Biochemist: The target is a bacterial protein annotated as a carbonic anhydrase or acetyltransferase of the isoleucine patch superfamily, and the starting design is a 67-residue minibinder.

Target: MSGYVLPFKGMAPKVATDAFIAENAVVIGDVEIGEQGSVWYGCVIRGDVNRIRIGARTNVQDGTVIHVNHDPHGDYRETGGGEPTWIGNDVTIGHMALIHACTIESGGFVGMRATVMDGAVVEGGAMVAAGALVTPNKRVPAGELWGGSPAKKMRDLTAEERANMPYQARHYAHLADAYLTEGL

Starting design: VEEKRYRALPFYDPPDDTARVVLLPADPDDRSVIEFVLPLSEVDRDDLDEIDSKPMTLSEILEVIFS

Computed backbone of the complex, before any changes:
């Protein structure tokens, strides 16, 4: 049984058949979730005033909130305005993160309890440390670790850290498949 | 005139058996979006991985996907 996957104004979430959606997760409206993706317990993903796109093998860990920003000039479906949330492939979004109207490129990593704000970009192969606040319109470059509130570069990632990020995404994809196999 | 650079986000297949390629301008002041959809039977996933999340011109992106 999938979670609360709910339409809003005639827009129903499009969820790949092999994606795991936890039983108490809430996914509403203009949301797409790619193959082998996962949305864990207590998440809220709300595509009501703009769209949310989540790629393949991306894991959205427990208690994470993903939202968007409206277009003050009209309906985004007609205007193309406002601020959607784009989350690419092989992304890890740690527990209790807040992802708001931003871009997390494929292979990006967002640590638990981090906040990524409107217009910010986490580049593929970049890491946002646990608890960090990435403020509006900031760009976290590939290969860098950013932390703190407000977030700033702490250092370059090591080769081992860069290799571990794709492993984490694959690990969660396998774990999600195990949950689906158990009927969860 | 310098060509705009984009960072592509390829999305594989919500239930429609398609790839969606979203191009976001590399210039942070440019909020435009280019988006196109291809059947998965007509796209090489390695080509989509090649363009994924790096700055390229539209011509470079199309050459990778369609050449």
């Amino acid at each position: 049984m999938s979670g609360y996957v709910l339409p809003f104004k005639g827009m129903a979430p499009k969820v790949a058949t092999d994606a795991f959606i936890a039983e108490n997760a809430v996914v509403i409206g203009d949301v797409e979730i790619g193959e082998q993706g996962s949305v864990w317990y207590g998440c809220v993903i709300r595509g009501d005033v703009n769209r949310i796109r989540i790629g393949a093998r991306t894991n959205v860990q427990d208690g994470t909130v993903i939202h968007v920003n409206h277009d003050p000039h009209g309906d985004y479906r007609e205007t193309g305005g406002g601020e959607p949330t784009w989350i690419g492939n092989d992304v890890t979004i740690g527990h209790m993160a807040l992802i708001h109207a931003c871009t997390i490129e494929s292979g990006g990593f967002v640590g638990m309890r981090a906040t990524v704000m409107d217009g910010a970009v986490v580049e593929g192969g970049a890491m946002v440390a646990a608890g960090a606040l990435v403020t509006p319109n900031k760009r976290v470059p590939a290969g860098e670790l950013w932390g703190g509130s407000p977030a700033k570069k702490m250092r370059d990632l090591t080769a081992e850290e860069r290799a571990n990020m794709p492993y984490q995404a694959r690990h969660y994809a396998h774990l999600a498949d195990a949950y689906l196999t158990e009927g969860l | 005139v310098e060509e705009k650079r984009y960072r592509a986000l390829p999305f594989y297949d919500p239930p429609d058996d398609t790839a969606r390629v979203v191009l976001l301008p590399a210039d942070p002041d440019d909020r435009s979006v280019i988006e196109f959809v291809l059947p998965l039977s007509e796209v090489d996933r390695d080509d989509l991985d090649e363009i994924d999340s790096k700055p390229m011109t539209l011509s470079e992106i199309l050459e990778v996907i369609f050449s």

How does the binder sit?

Structural biologist: The structures and outcomes here all come from a prediction model, so real binding may differ. The binder's first strand lies across the target, with F11 against target R53, I54, G55, W86 and I87. Binder L9, V22, L24 and V33 also gather around target W86. Salt bridges surround this patch, including those from binder R7 to target E105 and E123. This design is our initial baseline.

Biochemist: What does A26T, in a binder loop, do?

Structural biologist: Predicted affinity is lower. A26 only grazes target R139, whereas T26 makes a backbone hydrogen bond to it. That looks like a gain, so the contacts do not explain the result.

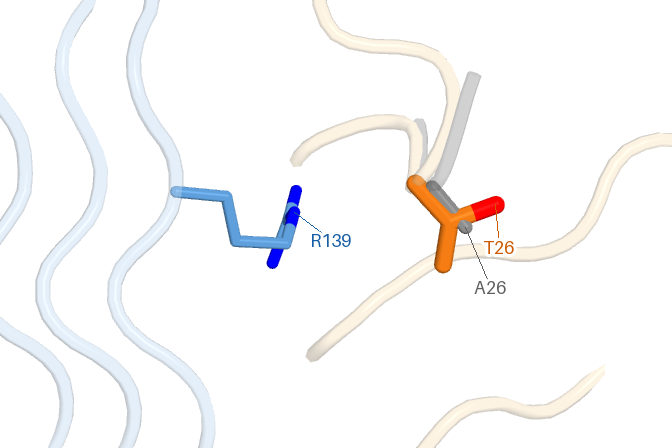
Binder replacement A26T beside target R139, with the old side chain in gray, the new one in orange and target residues in blue. Throughout, dashed lines are the polar contacts of just the one model drawn; the description keeps to bonds found in a majority of the models.

Biochemist: How about D16N in a loop with R20H on the second strand?

Structural biologist: This variant has lower predicted affinity. D16 forms a salt bridge with target K14, and R20 forms one with target E32 while lying near the positive K14 and R53. Neither new residue keeps a steady contact. Binder P14 gains packing on target E35, but L9 leaves target W86. The lost charge pairs may matter, though the replacements cannot be judged separately.

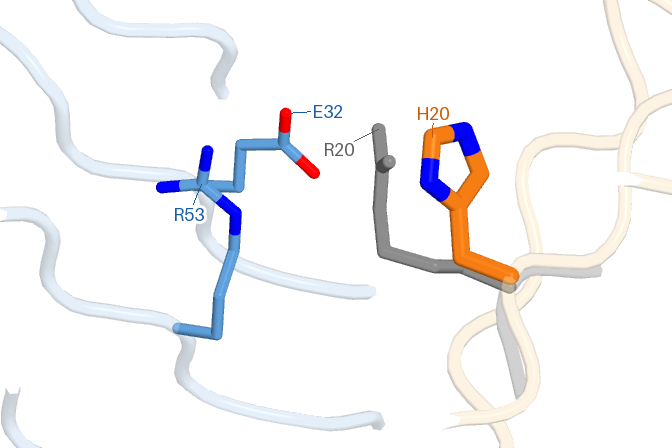
Binder R20H with target E32 and R53.

Biochemist: And two loop replacements, P14S and A26M?

Structural biologist: Predicted affinity is much lower, and the model cannot place the binder with confidence. The original residues merely brush the target, P14 at I33 and A26 at R139, so lost contacts explain little. Removing proline could loosen its loop, or methionine could be too bulky.

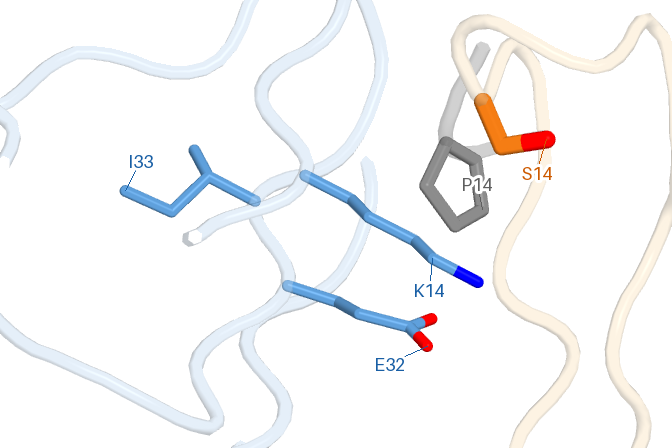
Binder P14S with target K14, E32 and I33.

Biochemist: What happens with P15R, L24V and S53G together?

Structural biologist: They give lower predicted affinity. P15 rests on target K14, while arginine only skims that loop. On the second strand, shortening L24 to valine gives up target W86, and binder L9 loses it too. In another loop, glycine loses serine's packing on target E105 and its hydrogen bond to the S106 backbone. Binder F11 adds target G88, but the interface is thinner in several places, and no single replacement can be blamed.

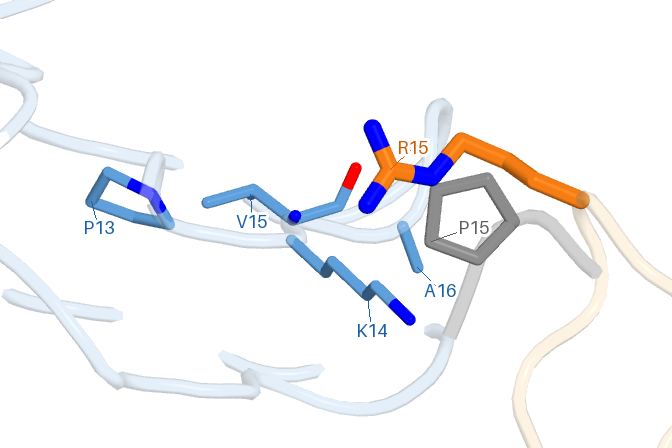
Binder P15R with target P13, K14, V15 and A16.

Biochemist: What about F11Y, on the first strand?

Structural biologist: Predicted affinity is higher. Tyrosine keeps phenylalanine's packing on target R53, I54, G55, W86 and I87, and adds a hydrogen bond to the I87 backbone. The likely advantage is that a ring of nearly the same shape now carries a hydroxyl able to satisfy a backbone polar group. This variant becomes the baseline.

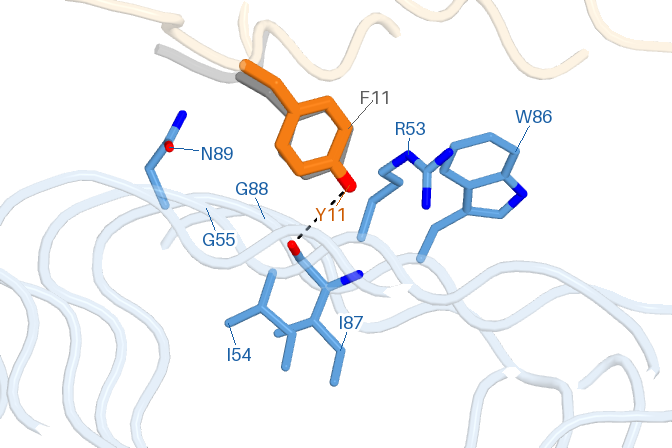
Binder F11Y among target R53, I54, G55, W86 and I87.

Biochemist: On the same strand, what does R7L do?

Structural biologist: It makes predicted affinity much lower, with no reliable binding pose. R7 lies against target E105 and E123 and forms salt bridges with both, despite the positive target R139 nearby. Leucine is shorter and uncharged, so it probably leaves those carboxylates without a partner.

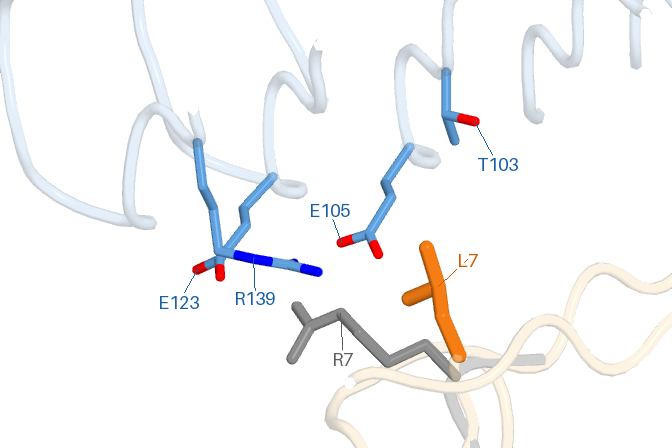
Binder R7L, laid onto the baseline's pose, with target E105, E123 and R139.

Biochemist: And Y11H?

Structural biologist: Here predicted affinity is far lower. Histidine still hydrogen bonds to the target I87 backbone and packs on R53, I54 and G55, but no longer packs on W86 or I87. Binder R7 also loses packing on target E123, while binder P15 and R20 gain some on target A16 and E32. The hydrogen bond apparently is not enough without the larger, less polar ring.

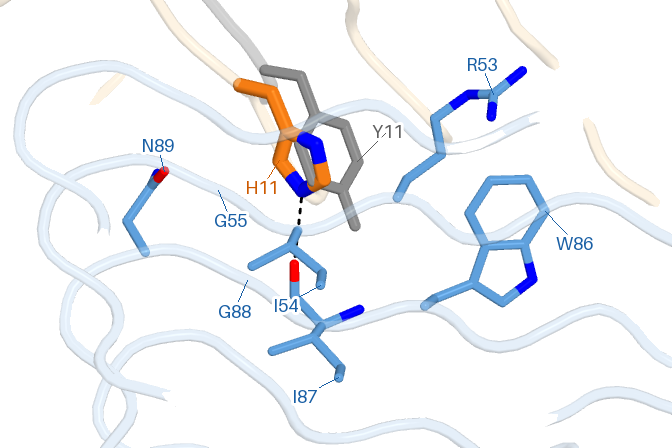
Binder Y11H with target R53, I54, G55, W86 and I87.

Biochemist: How does V22W fare alongside S53H?

Structural biologist: Predicted affinity is much lower, and the binder's placement becomes uncertain. V22, on the second strand, sits against target W86. S53 nestles against target E105 and S106 and hydrogen bonds to the S106 backbone. Both replacements put a ring where a small side chain fits, so crowding at either site is plausible.

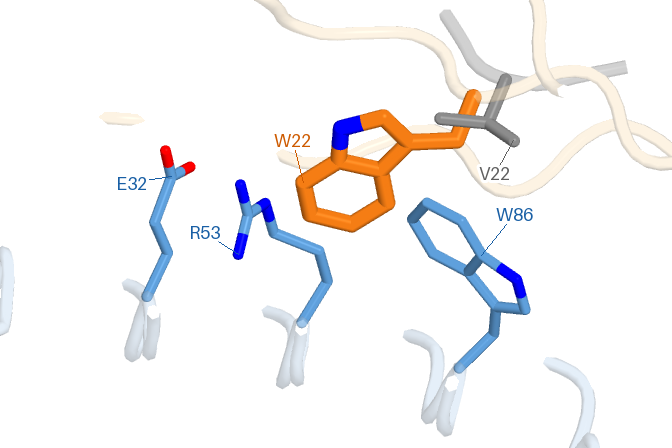
Binder V22W with target E32, R53 and W86.

Biochemist: What comes of R7M, P10S and V33Q?

Structural biologist: Again predicted affinity is far lower, with no dependable pose. Methionine cannot reproduce R7's salt bridges to target E105 and E123. In the baseline, P10 makes a backbone hydrogen bond to target N89, and the loop residue V33 has just a glancing contact with target W86. Losing the charge is a reasonable suspect given R7L, but the other replacements may contribute.

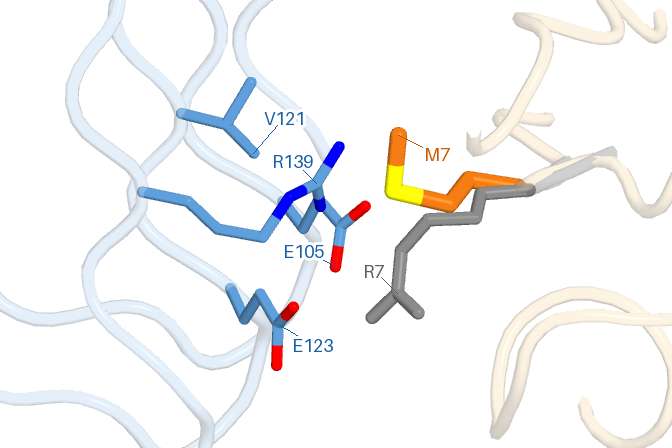
Binder R7M, superimposed on the baseline's pose, with target E105, E123 and R139.

Biochemist: What about L9Q, on the first strand?

Structural biologist: That leaves predicted affinity much lower. Leucine packs on target W86 and E105, and glutamine trades this for a hydrogen bond to the target S106 backbone. I infer that a well-fitting nonpolar side chain beside the tryptophan is worth more than this polar contact.

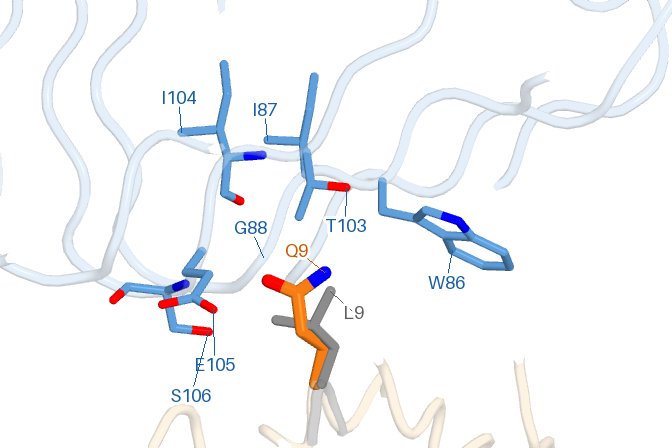
Binder L9Q with target W86, E105 and S106.

Biochemist: And D13L with P15Q, where that strand runs into a loop?

Structural biologist: The pair has higher predicted affinity. D13 gives up a salt bridge with target K14, and leucine packs on target E32, plausibly against its nonpolar stem. P15 has no steady contact in the baseline, whereas glutamine hydrogen bonds to the target V15 backbone. Either change could be responsible, and both join the baseline.

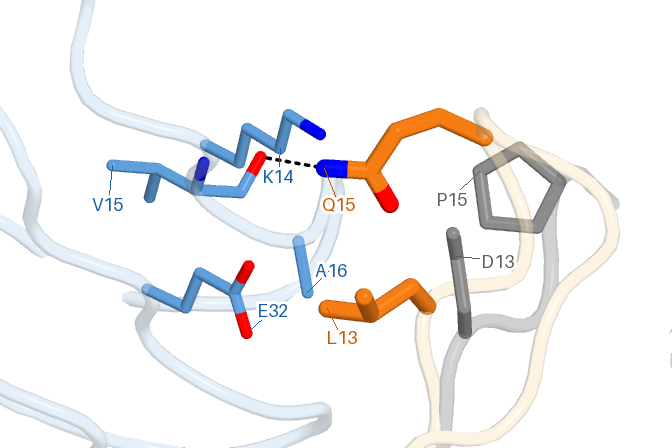
Binder P15Q and D13L with target K14, V15, A16 and E32.

Biochemist: What do P10K and L13F do?

Structural biologist: They make predicted affinity far lower. K10 scarcely reaches target N89, losing P10's backbone hydrogen bond. F13 spreads beyond target E32 onto K14, A16, I33 and G34, and binder R20 gains packing on E32. However, binder Y11 loses packing on target W86 and I87, and R7 on target E123. Either replacement may shift the strand, buying peripheral contacts at the expense of central ones.

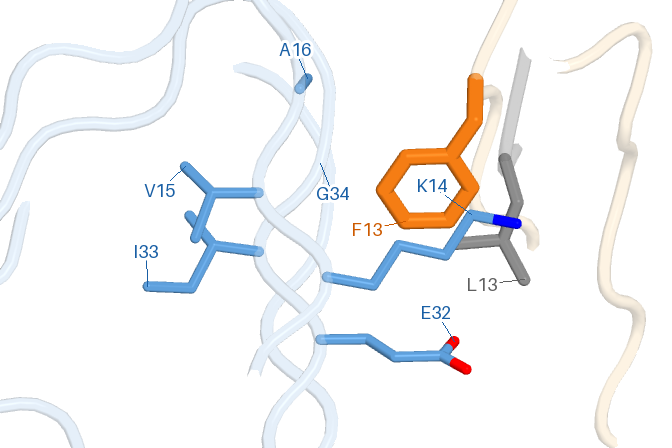
Binder L13F with target K14, A16, E32, I33 and G34.

Biochemist: How about R7K with the loop replacement P28K?

Structural biologist: Predicted affinity is lower. K7 still lies against target E105 but makes neither of arginine's salt bridges. Position 28 hardly meets target R139 before or after. Binder Y11 also loses packing on target W86, and S53 loses its hydrogen bond to the target S106 backbone. Arginine's reach and broad guanidinium group may matter beyond charge alone, although P28K clouds the comparison.

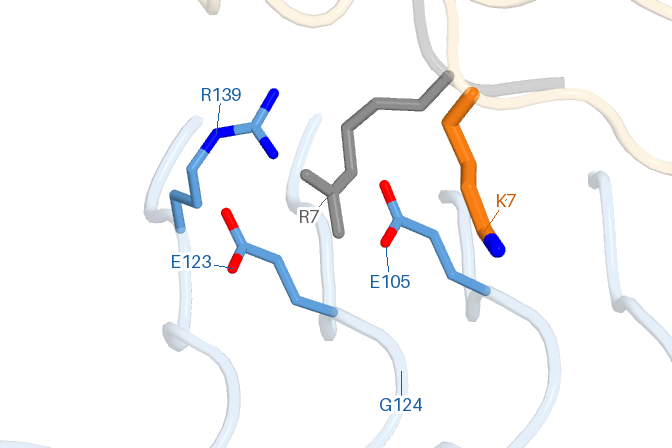
Binder R7K with target E105, E123 and R139.

Biochemist: What happens with Y11W and V22P?

Structural biologist: The result is much lower predicted affinity. Tryptophan retains target R53, G55 and W86 but loses I54 and I87, including the hydrogen bond. P22 still meets target W86, though proline lacks the backbone NH used in strand pairing. Binder Y12 gains packing on target E35, while the binder's own E35 loses its salt bridge to target R51. An oversized ring or a distorted strand could each account for this.

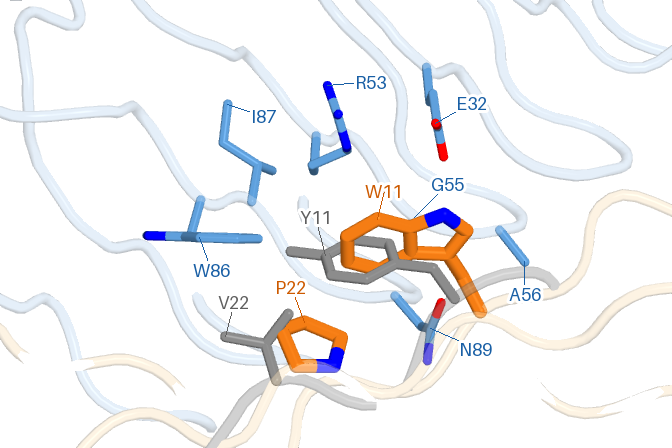
Binder Y11W and V22P with target R53, G55, W86 and I87.

Biochemist: And V1M, R20E and V37T?

Structural biologist: Together they give higher predicted affinity. Position 1, at the terminus, and position 37, on the third strand, have no steady target contact before or after. R20 pairs with target E32 but lies near the positive K14 and R53. Glutamate reverses that, pairing with R53 while lying near the negative E32. A better charge match is the visible explanation, though R20E is not tested alone. All three enter the baseline.

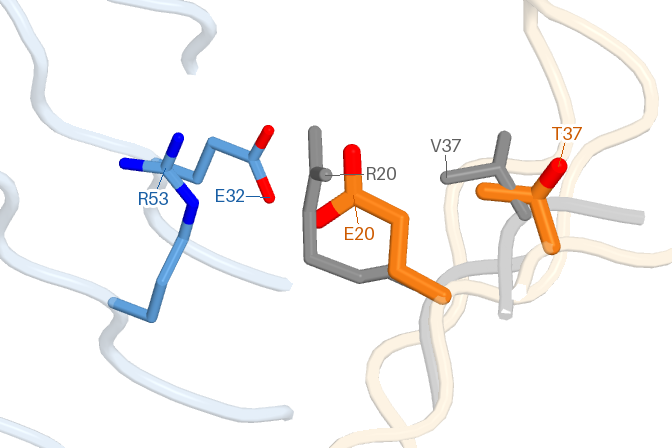
Binder R20E and V37T with target E32 and R53.

Biochemist: What about L9F, R45K in the first helix, and D52Q in a loop?

Structural biologist: Predicted affinity is far lower. K45 keeps the salt bridge to target E35, and Q52 keeps the hydrogen bonds to target N89 and S106. F9, however, leaves target W86 for G88, T103 and E105. Binder L13 and Q15 gain contacts around target K14 to A16, but P10, D16 and L24 lose theirs with target N89, K14 and T103, respectively. L9F is the likeliest cause, suggesting that shape matters here as well as hydrophobicity, but it is not isolated.

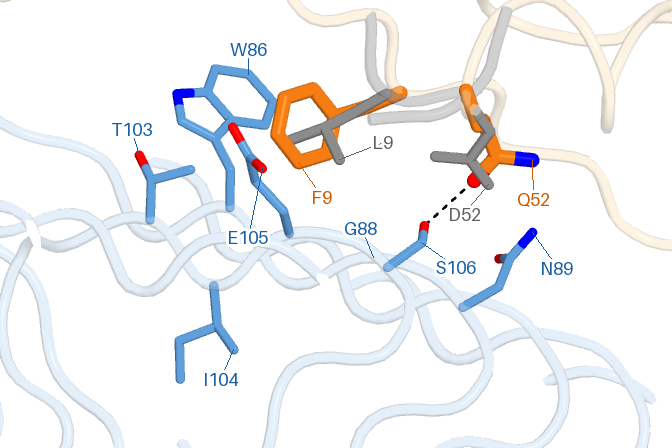
Binder L9F and D52Q with target W86, N89, T103, E105 and S106.

Biochemist: And R31A with R45M?

Structural biologist: This variant's predicted affinity is lower. R31, in a loop, forms a salt bridge with target E83 and a hydrogen bond to target N137, while R45 pairs with target E35. Neither new residue holds a steady contact, and binder P10 loses its bond to target N89. Binder L13 and Q15 again gain contacts around target K14 to A16, apparently too little to compensate. At least one of these arginines probably helps.

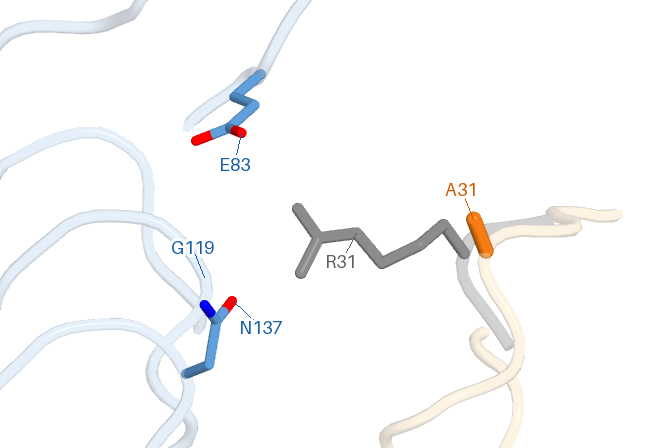
Binder R31A with target E83, G119 and N137.

Biochemist: Which design comes out best overall?

Structural biologist: The one carrying V1M, F11Y, D13L, P15Q, R20E and V37T. Its predicted affinity is much higher than the starting design's, and its interface is modelled with confidence.

Final design: MEEKRYRALPYYLPQDDTAEVVLLPADPDDRSVIEFTLPLSEVDRDDLDEIDSKPMTLSEILEVIFS

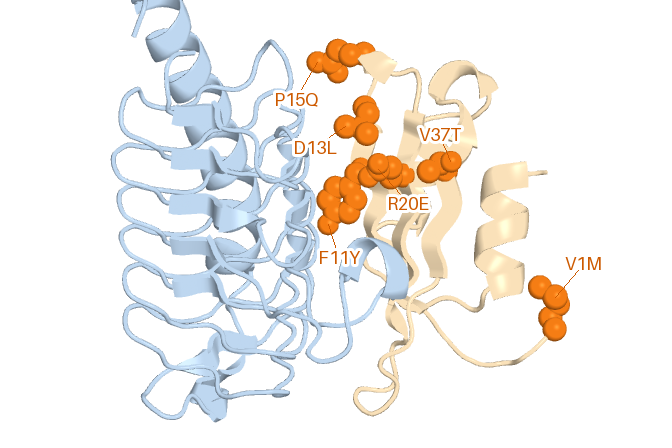
The final complex, with the target in pale blue, the binder in pale orange and side chains that differ from the start as orange spheres.

Biochemist: So what does this target want from a binder?

Structural biologist: The predictions favor a closely fitted first strand, where single replacements give the clearest evidence. Binder position 7 wants arginine, reaching target E105 and E123. Position 9 wants leucine against target W86. Position 11 wants tyrosine, which both packs between target R53 and W86 and hydrogen bonds to the I87 backbone.

With less certainty, since these positions change only in combination, they favor V22 and L24 against target W86, P10 beside target N89 and a small serine at 53 beside target S106. Around the rim they favor L13 with Q15, acidic residues at 16 and 20 facing target K14 and R53, and basic ones at 31 and 45 facing target E83 and E35.

They argue against removing the charge at 7, changing the ring size at 11, or adding bulk at snug positions. Above all, avoid trading the packing on target W86 for an extra hydrogen bond or more contact at the edges.